Mutations in a nanobody directed at a Hymenobacter DUF4304 domain-containing protein

Target, the DUF4304 domain-containing protein: METLPGPRNLYASVAALLRGLGFTVWEQAAPTPSLSLVTGTWTGLTGEQFHFQYAHHHPAGGPVHWAGCSMGVLPAGATQPTVCFATTQVRRLREVRLLLLANDQFDAARQRLLATHPLPHSSTSSTALPCPSMPTK

Starting nanobody (VHH, 118 residues): EVQLVESGGGLVQPGGSLTLSCAASGFTVSDYPVAWYRQAPGKKRELVAGIGSDGSADYMDSVKGRFTISRDNAKNSVYLQMNSLRAEDTAVYYCAAFRMGLFFEEYWGQGTLVTVSS

The site is a set of target strands and their adjoining loops. The binder's CDR3 lies across the strands, CDR1 meets target W66 and T88, CDR2 runs alongside target H65, and framework residues cover the target loop from T32 to S34. Numbering is sequential along each chain and follows no antibody scheme. All structures and binding effects are computed, so experiments might show otherwise.

The first mutant is S56L/A57S/F104S, and binding to the target drops sharply, per the model. In the starting binder, S56 hydrogen-bonds to target H65, A57 grazes that histidine, and F104 rests on target L35, L37 and A55. The mutant cannot be placed reliably on the target. Loss of the aromatic ring is a plausible cause, but this mutant does not separate the three mutations.

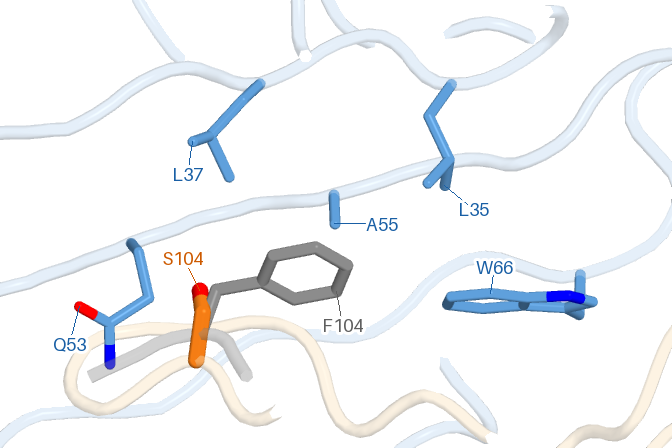
Binder F104S, overlaid on the earlier pose, with the old side chain gray, the new one orange, and target L35, L37, Q53, A55 and W66 blue. Here and below, any dashes link polar atoms that lie close in one sampled model; the discussion ignores those that don't recur across predictions.

After M100H, the interface is predicted to be far less stable. Binder M100 lies against target Q53, A55, C69 and S70, whereas the histidine mutant has no dependable binding geometry. A flexible, nonpolar chain probably fits among these mostly small residues better than a rigid, polar ring.

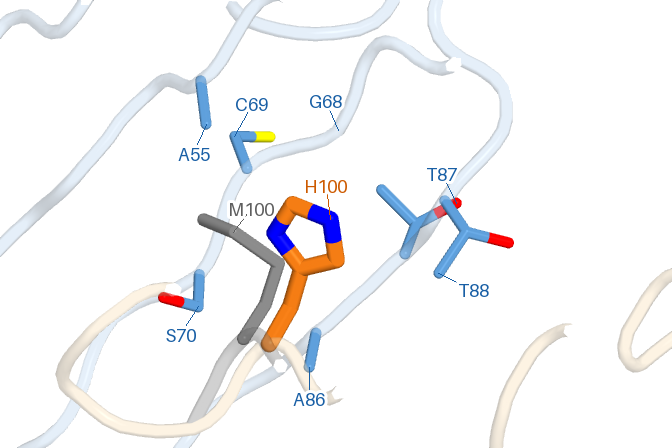
Binder M100H near target A55, G68, C69 and S70.

Set against the running best, the A57T mutant shows far inferior modelled binding. The marginal contact of binder A57 with target H65 disappears. Binder Y37 also loses its packing and hydrogen bond with target P33, and binder S56 its backbone hydrogen bond to target H65. These wider losses suggest that the branched threonine alters how the binder sits.

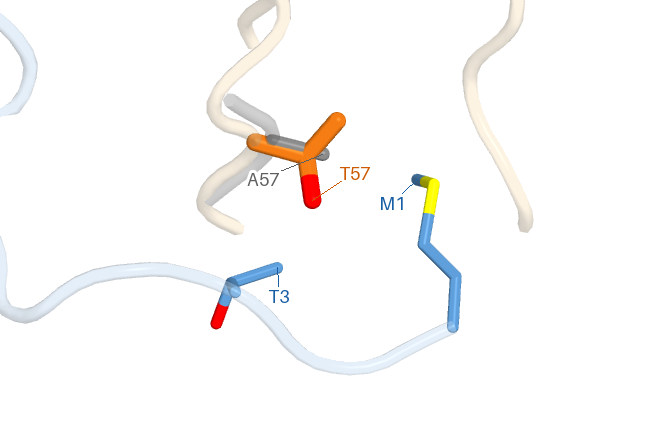
Binder A57T near target M1 and T3, with the old binder overlaid on the new pose.

Calculations indicate that E106S is roughly neutral toward complex formation, and it is not kept. Binder E106 hydrogen-bonds to target T32, while the serine only brushes target P31. A hydrogen bond from binder S56 to target H65 also goes, so these polar contacts appear to contribute little on balance.

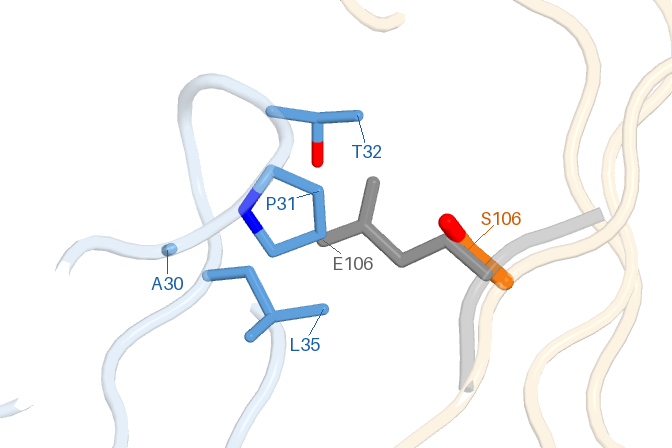
Binder E106S near target A30, P31, T32 and L35.

Introduced into the binder, P33A severely compromises predicted affinity. This CDR1 proline sits against target W66 and T88, and the alanine mutant finds no convincing placement. Proline rings pair well with aromatic side chains and restrain the backbone, and alanine may forfeit either benefit.

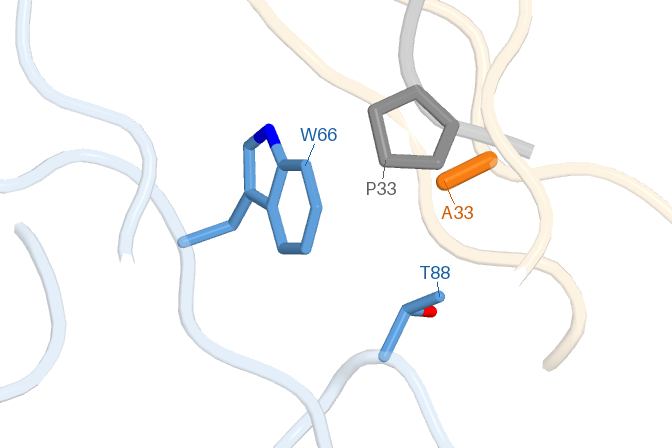
Binder P33A near target W66 and T88.

With P33F in the binder, binding falls steeply, per the model. The proline's contact with target W66 and T88 again gives way to an uncertain complex. Since smaller and larger nonpolar residues both fare badly, the shape or rigidity of proline seems to matter more than hydrophobicity.

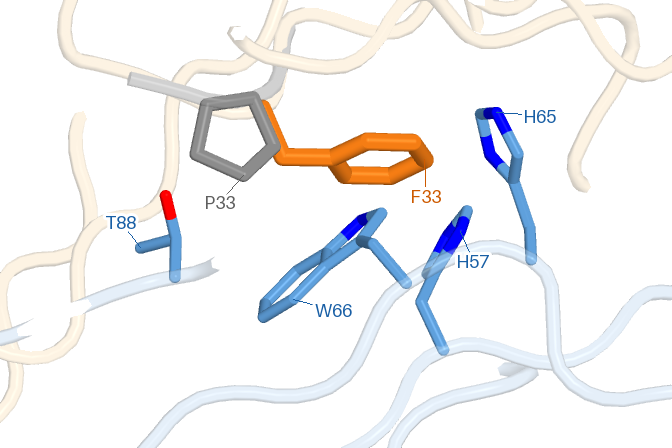
Binder P33F, overlaid on the earlier pose, near target H57, H65, W66 and T88.

The interface after F104S alone is expected to be much less stable. Serine cannot match the binder phenylalanine's coverage of target L35, L37 and A55, and no reliable pose emerges. This hydrophobic patch apparently needs a large nonpolar partner. F104S could therefore account for the first mutant's result, although the effects of S56L and A57S remain unknown.

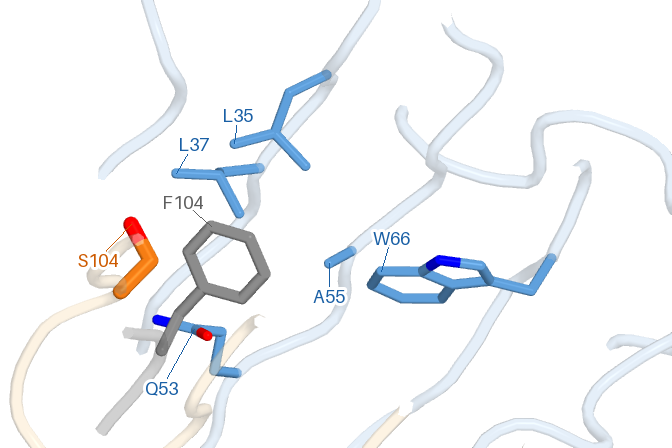
Binder F104S near target L35, L37, Q53, A55 and W66.

Compared with the running best, the L102M mutant is inferior in computed binding. Binder L102 nestles against target P81, T82 and V83. Methionine retains target P81, reaches G72 and makes a backbone hydrogen bond to Q53, but leaves T82 and V83. Binder S56 also loses a hydrogen bond to target H65. The branched leucine probably matches this surface better.

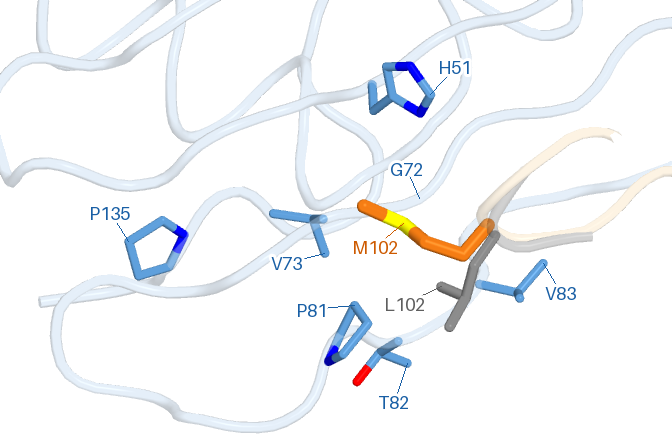
Binder L102M near target G72, P81, T82 and V83.

The calculations indicate that binder A35G disfavors complex formation. The alanine lightly touches target H57, and glycine makes no lasting contact. Hydrogen bonds from binder Y37 to the backbone of target P33 and from binder S56 to target H65 are lost as well. The methyl group may support its neighbors, or glycine may loosen the backbone.

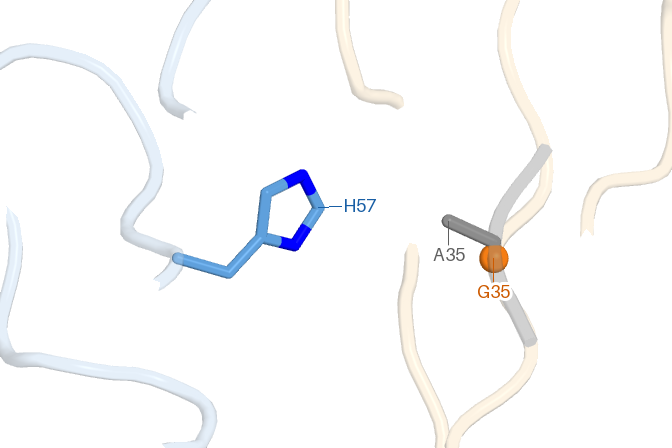
Binder A35G near target H57.

Placed in the binder, G52K gives a greatly reduced predicted affinity. Binder G52 just reaches target H65, and the lysine mutant cannot be positioned with confidence. There may be too little room here for a long, charged side chain.

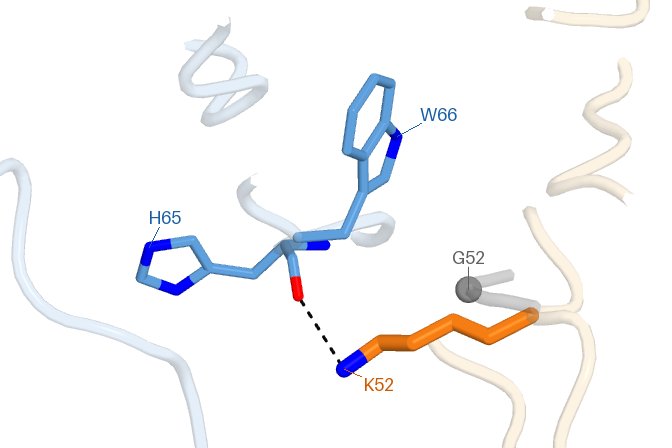
Binder G52K near target H65 and W66.

Next comes S56Y, and binding to the target rises, per the model. The binder serine's hydrogen bonds to target H65 are exchanged for tyrosine packing against target P5, G6 and H65. Binder M100 also gains contact with target G68, and binder F104 with target W66. The ring seems to bridge the histidine and the target's N-terminal segment, covering surface beyond the reach of serine. This mutant becomes the running best.

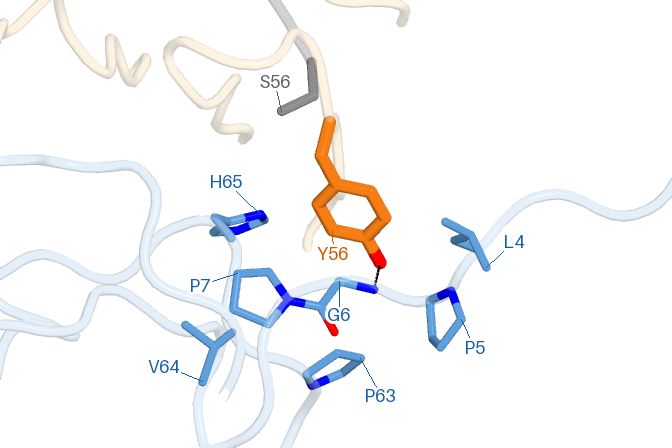
Binder S56Y near target P5, G6, P7 and H65.

After P33M/G50W/D58K is added, the modelled interface is far less stable. Binder M33 keeps the proline's contact with target W66 but not T88. Binder W50 presses on target H65 and W66, where glycine only skimmed H65. Binder K58 trades the aspartate's packing against target H65 for glancing contacts with T3, L4 and H65. Although binder E106 gains target P31, binder Y37 and L47 let go of target P33 and S34, respectively. The added bulk may displace the framework, but no single mutation can be blamed, and none is kept.

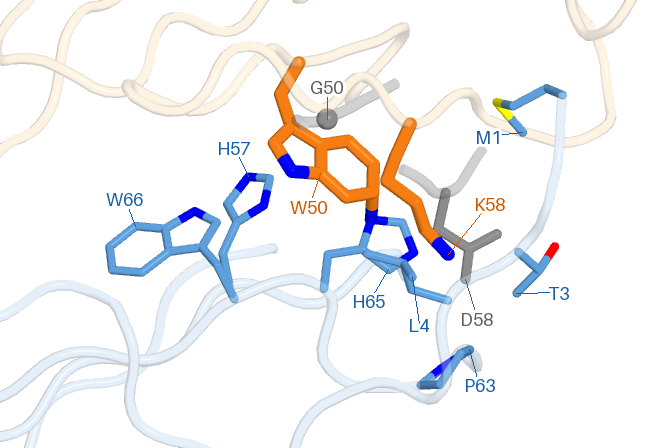
Binder D58K and G50W near target T3, L4, H65 and W66.

The G52S/D58V/F103H mutant is set against the running best, and its predicted binding is superior. Binder S52 makes a backbone hydrogen bond to target H65, where glycine only grazed H65 and W66. Binder V58 lies against target P59 and H65, whereas aspartate in the running best meets only H65. Binder H103, like the phenylalanine, stays at the margin near target Q53, and now also brushes P135. Elsewhere, binder I51 gains a backbone hydrogen bond to target H65, and binder M60 loses contact with target P59. Their separate contributions are unresolved here, and all three mutations are carried forward with S56Y.

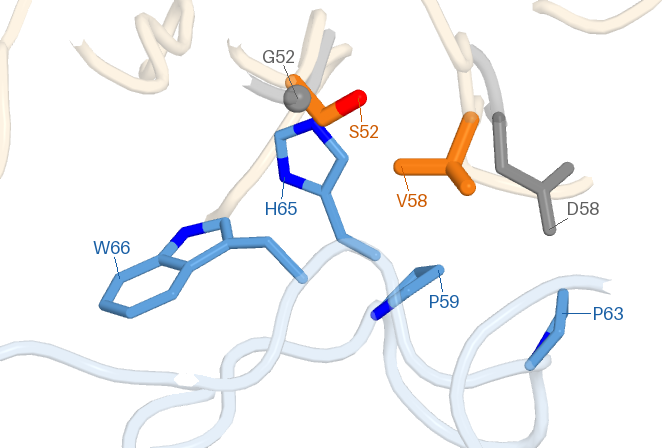
Binder D58V and G52S near target P59, P63, H65 and W66.

By calculation, the reversion V58D disfavors complex formation. Aspartate keeps contact with target H65 but loses P59, and the backbone hydrogen bond from binder I51 to target H65 disappears. This isolates a contribution from valine, whose nonpolar side chain presumably suits the proline and histidine rings better than a carboxylate does. Binder V58 stays.

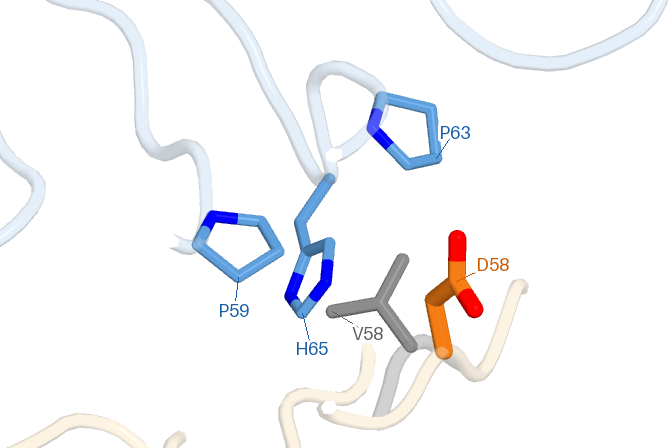
Binder V58D near target P59, P63 and H65.

Introduced together, D31R/P33H/V58D leave the expected affinity severely compromised. In the running best, binder D31 skims target T88, binder P33 rests on target W66 and T88, and binder V58 meets target P59 and H65. The mutant has no trustworthy pose. V58D is unfavorable alone and other replacements of the proline fare poorly, so both changes may contribute, while the effect of D31R is unknown.

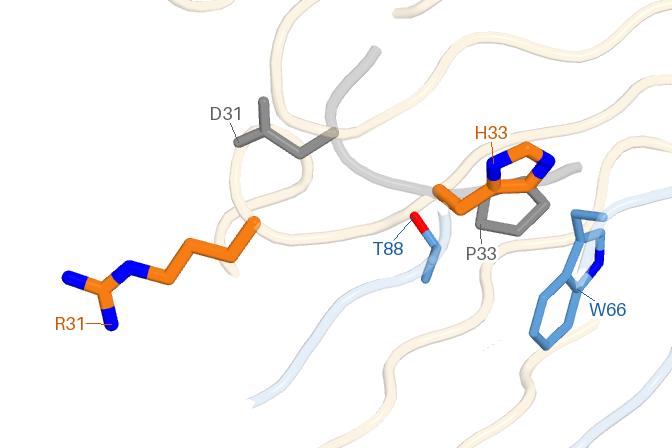
Binder P33H and D31R near target W66 and T88.

The best design overall carries G52S/S56Y/D58V/F103H and is predicted to bind far better than the starting nanobody, with a confidently modelled interface.

Final sequence: EVQLVESGGGLVQPGGSLTLSCAASGFTVSDYPVAWYRQAPGKKRELVAGISSDGYAVYMDSVKGRFTISRDNAKNSVYLQMNSLRAEDTAVYYCAAFRMGLHFEEYWGQGTLVTVSS

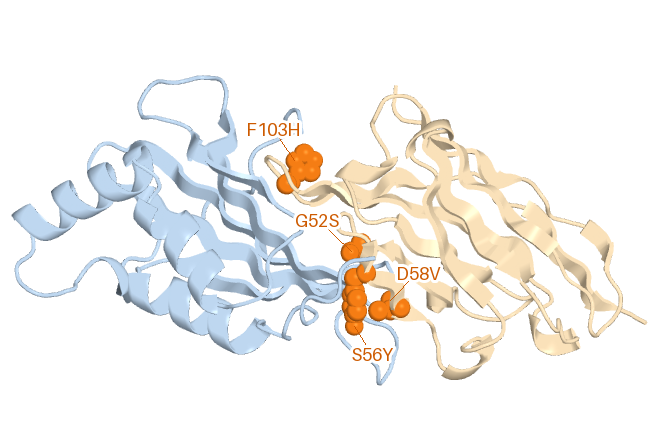
The whole final complex, with the target pale blue, the binder pale orange, and side chains that differ from the start as orange spheres.

Against this target, the predictions favor a hydrophobic CDR3 fitted to the strands. It needs a large ring at binder F104 for target L35, L37, A55 and W66, a flexible M100 for the surface around target A55 and G68 to S70, and a branched L102 for target P81 to V83. In CDR1, binder P33 is preferred against target W66 and T88. Binder Y37, L47, F98 and W108 add packing, binder S53 hydrogen-bonds to target T88 and Q89, and binder D54 forms a salt bridge with target R91, although no mutant tests these positions.

The predicted gains center on CDR2 around target H65. They favor an aromatic residue at binder position 56 and a compact nonpolar one at 58, with the backbone of binder residues 50 to 52 hydrogen-bonding to the histidine. The hydrogen bond from binder E106 appears dispensable. The binder changes that the predictions advise against are replacing P33, placing polar residues at 100 or 104, and introducing glycine at 35, lysine at 52, threonine at 57, aspartate at 58 or methionine at 102.